The target is SH3 and multiple ankyrin repeat domains 2-like, from Paramuricea clavata, possibly a single domain of it.

Target sequence: MTTSLPSIHSIPLPSTPQTTKPLPQLPIKPPPQTEEDKQAIYEAISRFPQDLSGLGVADVSRLLGYLNLSDYVQTFENELIDGMMLVGLDQESLESLGVKPFHCKKLLDFIGGWRPRA

Starting nanobody, numbered sequentially along the chain: QVQLVESGGGLVQAGDSLRLSCAASGRTFSNFAMGWFRQALGKEREFVAVINGSGNRTYYTDSVKGRFTISRDNAKNTVYLQMNSLKPEDTAVYYCARGLINYSSGLYLADDYVYWGQGTQVTVSS

Modelled complex:
Amino acid sequence: MTTSLPSIHSIPLPSTPQTTKPLPQLPIKPPPQTEEDKQAIYEAISRFPQDLSGLGVADVSRLLGYLNLSDYVQTFENELIDGMMLVGLDQESLESLGVKPFHCKKLLDFIGGWRPRA
Amino acid sequence: QVQLVESGGGLVQAGDSLRLSCAASGRTFSNFAMGWFRQALGKEREFVAVINGSGNRTYYTDSVKGRFTISRDNAKNTVYLQMNSLKPEDTAVYYCARGLINYSSGLYLADDYVYWGQGTQVTVSS
């Protein structure tokens, strides 16, 4: 039996608990990413503008996170790479930042307007 | 399904401290960034703080920097918000949320979060 969460009746808003379903009965190891999670990631990616030049440094970090390129976030933040700089990078510039060739293609395709399909 | 339950809210005086907790269900907690948002009466829900999956990178909205500290205990599937030097302007319902990814930089938007708690009220009187 899933754990029944305590009622939040002590909270000023009289809203019912968000959960009407039992807690997931998951295995000891972490479960894989759900289809709901994947769809939400695709939608978040699609909300990035086609022209990335207006992004701030934190927005570039957010983009790298969504593209599963978070290993490069520290390097890009240290170099203060914002959207204006990002859109001007080429293969050689990315490689000089330590970005591996396959990851360079992924990022350059995205800069050029490619978006993953759901 | 992920469930998030906030606790620790209450009525306090300006200058006081309060610690919020958010208990998460499941064993995937460490795979995701966790955020705190707040919504004052009549205002839009706003970003407060975010912490990455491993807990070593945190970001805060400017109005709480130096006063609030987000932390997490992955063994307990719990994220915390330590709120010091509280001001009346901090009065709001505080919501815990689970992010879509394990990294925290730039996750300031509610759309970056898919699961939300029901909130806990914090009221700071002068």
């Amino acid at each position: 039996m899933t754990t029944s969460l305590p009622s939040i009746h002590s909270i000023p808003l009289p809203s019912t608990p968000q959960t009407t379903k039992p807690l997931p009965q998951l295995p000891i190891k972490p479960p894989p990413q759900t289809e709901e999670d994947k769809q939400a990631i695709y939608e978040a990616i699609s909300r990035f503008p086609q022209d990335l030049s207006g992004l701030g440094v934190a927005d570039v970090s957010r983009l790298l996170g969504y593209l599963n390129l978070s290993d490069y976030v520290q390097t890009f933040e240290n170099e203060l790479i914002d959207g204006m700089m990002l859109v001007g990078l080429d293969q050689e510039s990315l490689e000089s930042l330590g970005v591996k060739p396959f990851h360079c293609k992924k990022l350059l395709d995205f800069i050029g307007g490619w978006r993953p399909r759901a | 399904q992920v469930q998030l339950v906030e606790s620790g809210g209450g009525l306090v005086q300006a200058g006081d401290s309060l610690r919020l907790s958010c208990a998460a269900s499941g064993r995937t907690f460490s795979n995701f960034a966790m955020g705190w948002f707040r919504q004052a009466l009549g205002k839009e829900r706003e970003f407060v703080a975010v912490i990455n999956g491993s807990g070593n990178r945190t970001y805060y909205t400017d109005s709480v920097k130096g006063r609030f500290t987000i932390s997490r205990d992955n063994a307990k599937n719990t994220v915390y918000l330590q709120m010091n030097s509280l001001k009346p302007e901090d009065t709001a319902v505080y919501y815990c949320a689970r992010g879509l990814i394990n990294y925290s930089s730039g996750l300031y938007l509610a759309d970056d979060y898919v699961y939300w708690g029901q909130g806990t009220q914090v009221t700071v009187s002068s």

All structures and binding effects here are inferred by computation, not observed.

Against the starting design, Leu100→Tyr/Ser105→Asn/Leu109→Met is predicted to leave a far poorer binder. In the binder's CDR3, Leu100 originally rests on the target's Ala40, Ile41 and Tyr66, Ser105 hydrogen-bonds to its Glu77, and Leu109 grazes its Arg62. The variant cannot be placed reliably. Tyrosine may be too bulky for the patch under position 100, but the trial does not separate the three changes, and all are dropped.

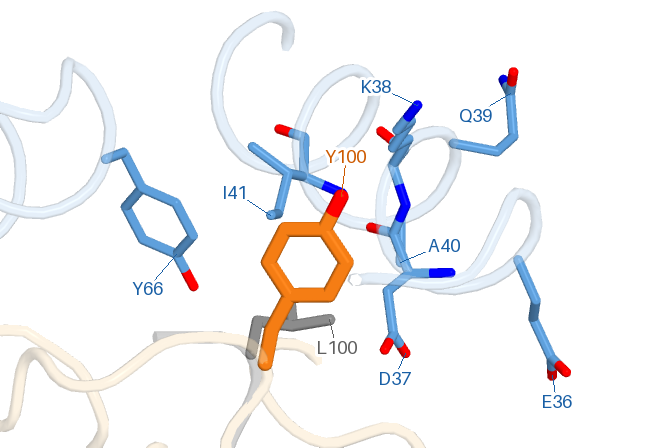
Leu100→Tyr near the target's Ala40, Ile41 and Tyr66, with the old side chain gray, the new one orange and target residues blue. Here and below, any dashes link polar atoms that lie close in one sampled model; the description keeps to bonds found in a majority of the models.

Here is the predicted call for Leu100→Val/Leu109→Arg: binding is up. The shorter valine keeps the target's Ala40 and Ile41 and trades Tyr66 for Asp37. Arg109 lies against the target's Arg62 despite their like charges, as the flat ends of arginines sometimes can. The pose shifts: binder Asp111 gains a salt bridge to Arg62, while binder Arg57 loses its own to target Glu77. Neither change can be credited alone, and the pair becomes the running best.

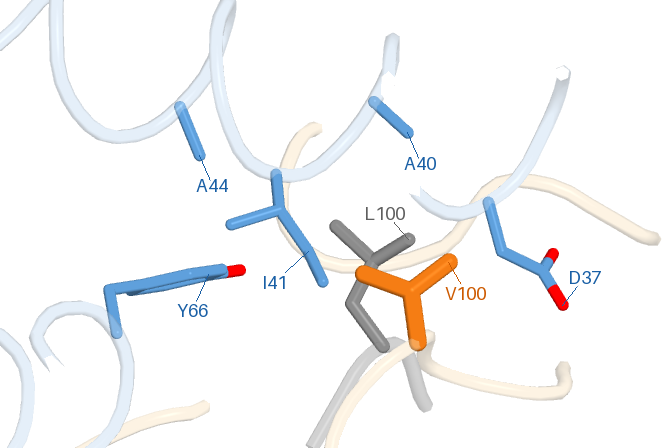
Leu100→Val beside the target's Asp37, Ala40, Ile41 and Tyr66.

By the model's reckoning, the Asn52→Ser/Gly53→Ser/Val100→Leu variant is a much weaker binder than the running best. Binder positions 52 and 53, in CDR2, have no lasting contact to lose, and leucine has already fitted at 100. The contacts do not explain why no dependable pose emerges, and the changes are set aside.

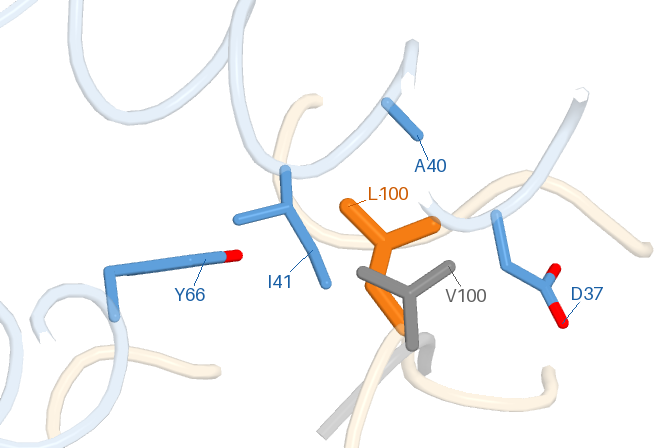
Val100→Leu with the target's Asp37, Ala40, Ile41 and Tyr66.

The predicted effect of Arg109→Ala on binding is strongly unfavorable. Alanine removes the like-charge pairing with the target's Arg62, but also the long side chain that leans on it, and the complex becomes uncertain. In this pose, the contact seems to be worth more than any repulsion costs. Arg109 stays.

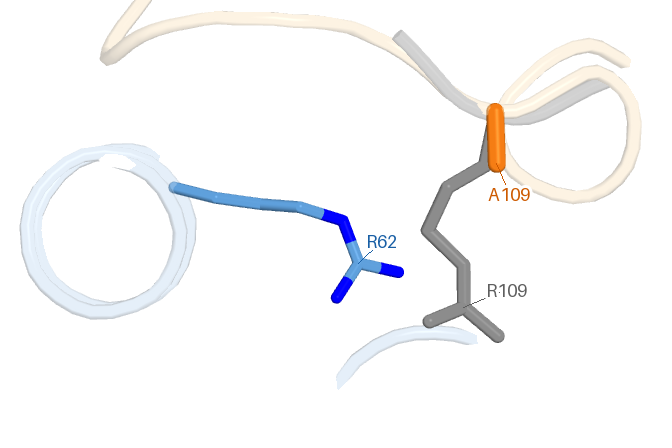
Arg109→Ala next to the target's Arg62.

Against the running best, Arg109→Lys/Asp112→Glu is expected to leave a much poorer binder. Asp112, in CDR3, nestles against the target's Arg62 and Tyr66, forming a salt bridge with the first and a hydrogen bond with the second. Both changes preserve charge, yet the model finds no convincing pose. This suggests that shape and reach matter at one or both positions, so the pair is discarded.

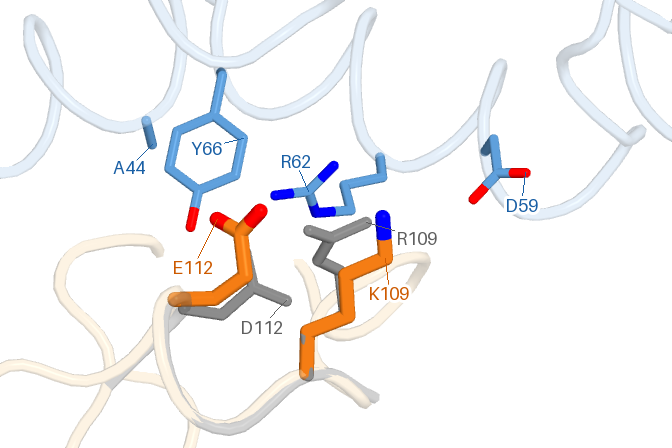
Arg109→Lys and Asp112→Glu around the target's Arg62 and Tyr66.

For Asn31→Trp/Tyr103→Ile, the computed call is that binding is sharply down. Asn31, in CDR1, only brushes the target's Pro31, while Tyr103, in CDR3, covers its Ser70 and Val73. The variant has no trustworthy placement. Crowding by tryptophan or the loss of a polar group at 103 could be responsible, and neither change is kept.

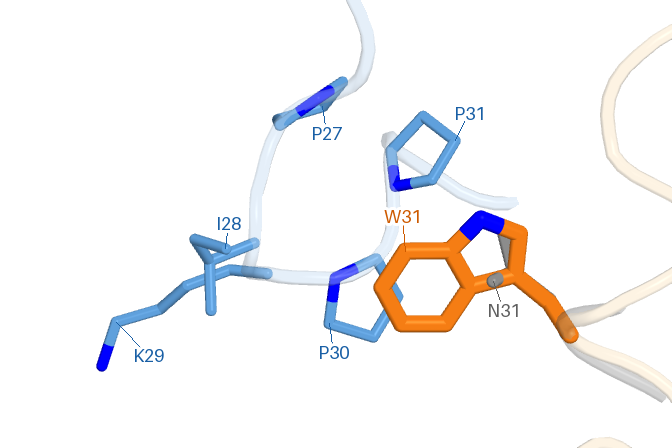
Asn31→Trp near the target's Lys29, Pro30 and Pro31.

The model rates the Val100→Tyr variant a far weaker binder than the running best. Valine's contacts with the target's Asp37, Ala40 and Ile41 give way to an unresolved complex. This time tyrosine is the only change, which supports the inference that this helical surface accepts a modest aliphatic group but not a large ring. Valine remains.

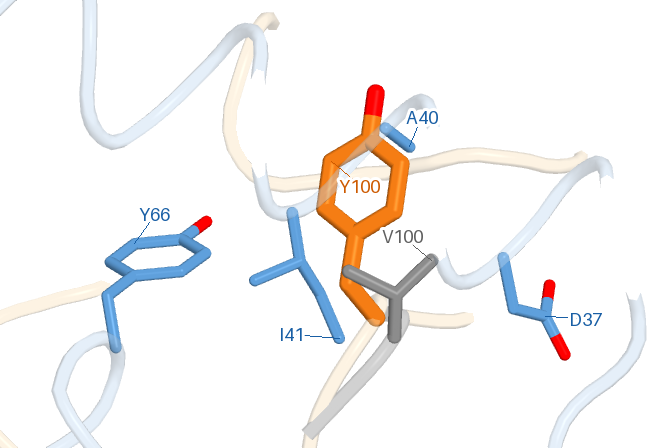
Val100→Tyr among the target's Asp37, Ala40, Ile41 and Tyr66.

The forecast for Thr28→Ile/Val100→Lys puts its effect on binding as heavily unfavorable. Thr28, in CDR1, has no regular partner on the target. Lysine at 100 could in principle reach the target's Asp37, but it also brings a charge to nonpolar Ala40 and Ile41, and no credible pose results. That makes lysine the likelier cause, though it is not isolated. Both changes are dropped.

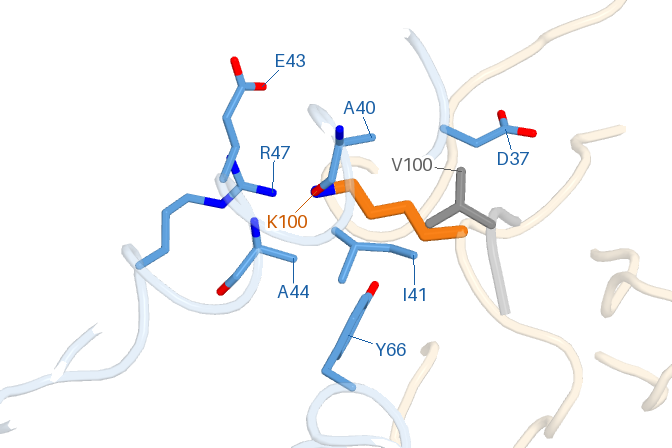
Val100→Lys near the target's Asp37, Ala40 and Ile41.

Against the running best, Val100→Leu/Ser105→Gly/Asp111→Glu is predicted to leave a poorer binder. Leu100 regains the target's Tyr66 in place of Asp37, and Gly105 gives up the hydrogen bond to its Glu77. Asp111 has salt bridges to target Arg47 and Arg62 and a backbone hydrogen bond to Arg47, whereas the longer Glu111 just skims Arg47. As the pose shifts, binder Leu107 meets Arg62, but binder Asp112 loses its salt bridge there and its packing against Arg62 and Tyr66. The weakened charge network plausibly explains the decline, and the set is not kept.

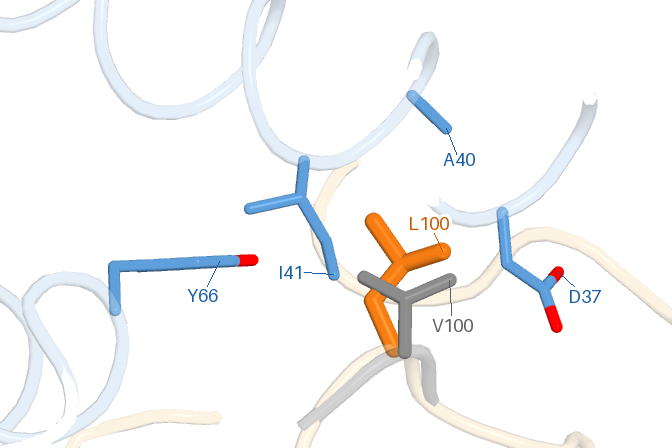
Val100→Leu against the target's Ala40, Ile41 and Tyr66.

Here is the model's call for Arg57→Tyr/Asp111→Ile: binding is far down. The changes remove the CDR2 arginine that hydrogen-bonds to the target's Gln74 and the acid that bridges its Arg47 and Arg62. The variant cannot be positioned with any certainty. Isoleucine offers those arginines no countercharge, but either loss may matter, and both original residues stay.

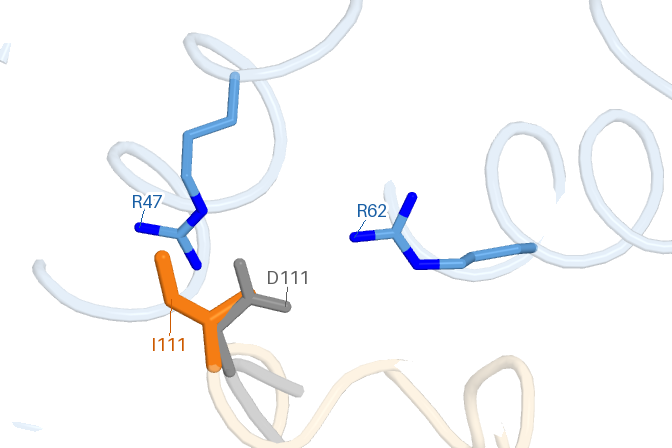
Asp111→Ile beside the target's Arg47 and Arg62.

By the model's reckoning, the Thr28→Ala/Tyr103→Phe variant binds much more weakly than the running best. Binder Thr28 makes no persistent contact, and phenylalanine keeps the ring that lies over the target's Ser70 and Val73, yet no reliable pose is found. The missing hydroxyl may matter, although the contacts do not account for so large a fall. The pair is set aside.

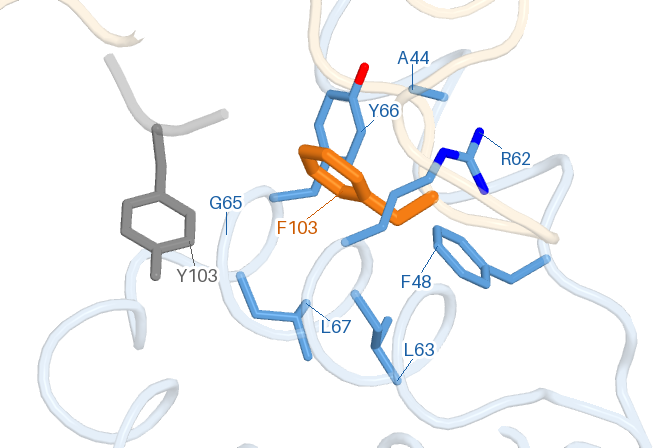
Tyr103→Phe near the target's Arg62, Gly65 and Tyr66.

The computed effect of Asp112→Pro on binding is severely unfavorable. Proline can supply neither the salt bridge to the target's Arg62 nor the side-chain hydrogen bond to its Tyr66, and it also constrains the CDR3 backbone. The complex is left ill-defined, probably for some mix of these reasons. Asp112 is retained.

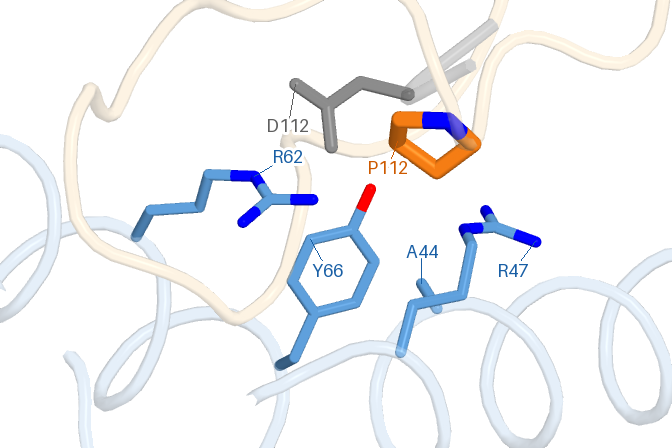
Asp112→Pro by the target's Arg47, Arg62 and Tyr66.

Against the running best, Tyr103→Asp is predicted to leave a better binder. The pose shifts, and aspartate keeps the contact with the target's Ser70 while letting go of Val73. The ring is evidently dispensable. A preference for a polar group would fit all four residues seen here, though no new bond explains the gain. This becomes the running best.

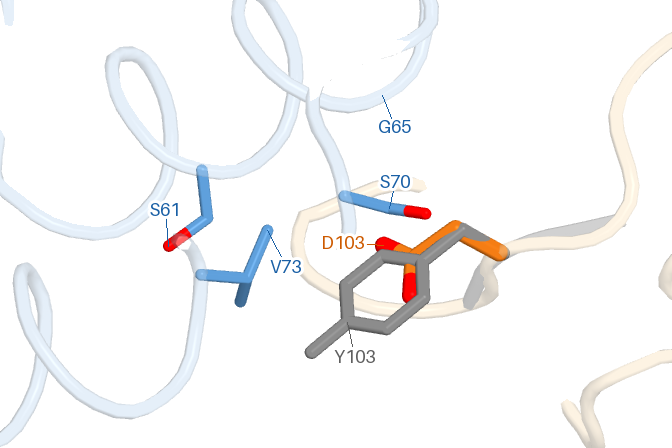
Tyr103→Asp with the target's Ser70 and Val73.

For Phe32→Leu/Ser105→Gly, the prediction is that binding is up. In CDR1, Phe32 leans on the target's Asp37, which leucine scarcely reaches. Ser105 by now hydrogen-bonds to target Ser61 and Glu77, while glycine only grazes these, Arg62 and Val73. In the shifted pose, however, binder Tyr59 gains a hydrogen bond to Glu77 and binder Tyr108 settles on target Ala58. Smaller side chains may let the loops seat better. Both changes are carried forward, with the credit undivided.

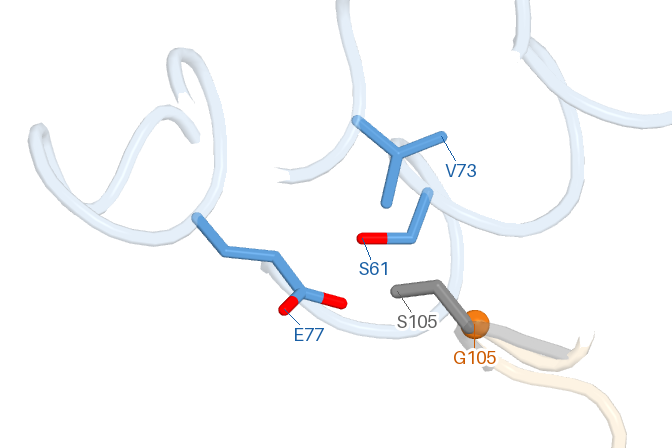
Ser105→Gly near the target's Ser61, Val73 and Glu77.

The model reckons the Thr58→Trp/Asp112→Tyr variant a far weaker binder than the running best. Thr58, in CDR2, has no stable target contact, whereas Asp112 still holds the target's Arg62 and Tyr66. With a bulky neutral ring in the acid's place, no firm pose appears. This fits the other replacements of Asp112, though tryptophan may contribute, and neither change is kept.

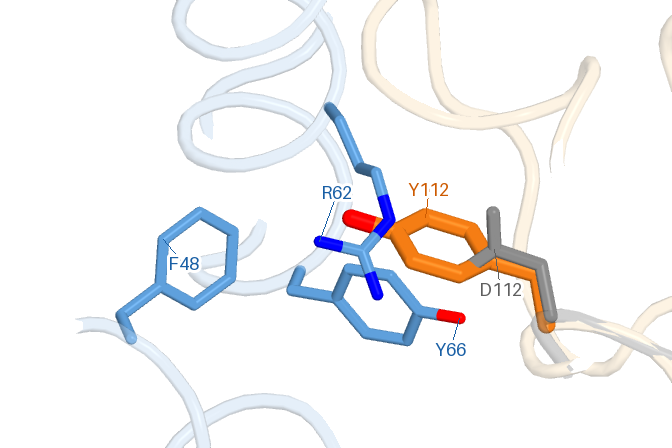
Asp112→Tyr among the target's Phe48, Arg62 and Tyr66.

The prediction for Asn52→Ser/Gly53→Ser/Val100→Leu, made on the current running best, lists its effect on binding as favorable. The serines form no lasting target contacts. Leu100 exchanges the target's Asp37 for Tyr66 while keeping Ala40 and Ile41, a more uniformly hydrophobic setting, and the shifted pose brings binder Arg57 against target Val73. The same set fared very badly before binder positions 32, 103 and 105 changed, so its value appears to depend on that background. It becomes the running best.

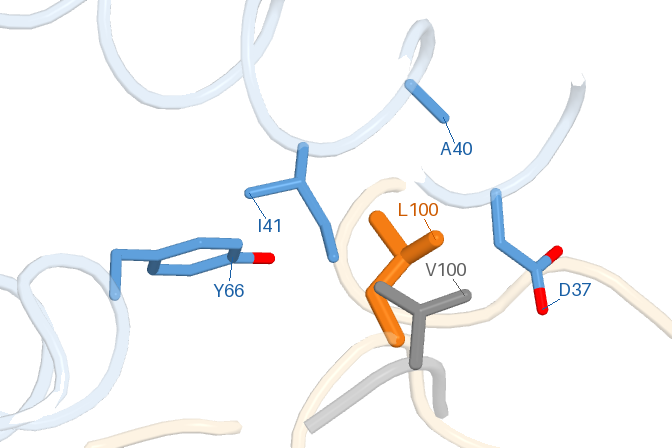
Val100→Leu alongside the target's Ala40, Ile41 and Tyr66.

Against the running best, Gly26→Gln/Leu32→Ser is expected to leave binding about unchanged. Position 26, in CDR1, has no consistent target contact with either residue, and Ser32 loses the contact that Leu32 now makes with the target's Gln33. The pose is different, so the tie only tentatively suggests that this contact is dispensable. The running best stands.

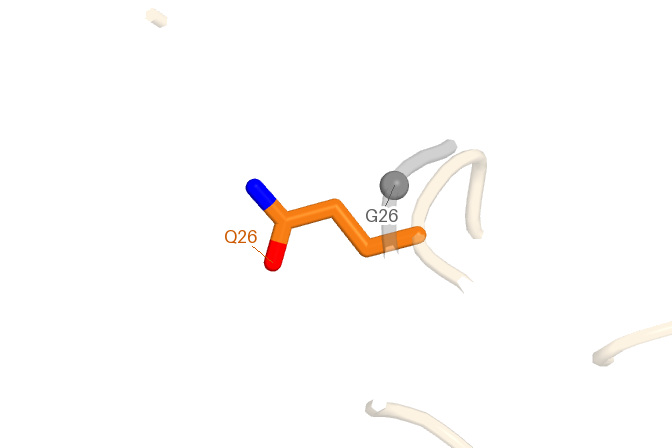
Gly26→Gln, with no target residue close enough to be drawn.

The best design overall carries Phe32→Leu/Asn52→Ser/Gly53→Ser/Tyr103→Asp/Ser105→Gly/Leu109→Arg, with position 100 back at leucine. It is predicted to bind far better than the start, through a confidently modelled interface.

Final sequence: QVQLVESGGGLVQAGDSLRLSCAASGRTFSNLAMGWFRQALGKEREFVAVISSSGNRTYYTDSVKGRFTISRDNAKNTVYLQMNSLKPEDTAVYYCARGLINDSGGLYRADDYVYWGQGTQVTVSS

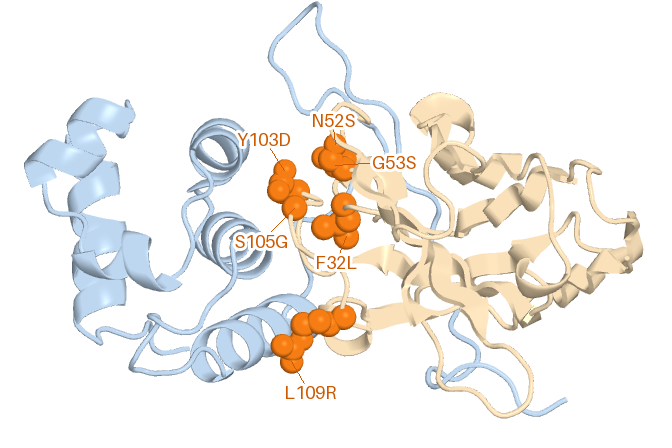
The final complex, with the target pale blue, the binder pale orange and side chains that differ from the start as orange spheres.

The predictions favor a binder that grips the target's helices mainly through CDR3. At binder position 100, they favor leucine or valine over target Ala40 and Ile41, with Ile101 next door against target Gly65 and Tyr66. Target Arg62 is a hub: binder Asp112 forms a salt bridge with it while hydrogen-bonding to Tyr66, Arg109 lies along it, and Gly105 bonds to it backbone to backbone. Binder Arg98 supplies a salt bridge to target Asp37, though it is never varied.

Around that core, the predictions favor a small polar aspartate at binder 103 by target Ser70, with binder Tyr59 on target Glu77, Tyr108 on Ala58 and Arg57 on Val73. In CDR1, binder Arg27 and Leu32 meet the target's loop residues Pro31 and Gln33. Binder Asp111 is not among the final contacts, but both variants that replace it are predicted to bind worse.

The clearest things to avoid, each tested alone, are tyrosine at binder 100, alanine at 109 and proline at 112. Combined changes also argue against lysine at 100, nonpolar residues at 103 and other replacements for Asp112. Because the pose moves as changes accumulate, a set that fares poorly in one background can be worth trying again in another.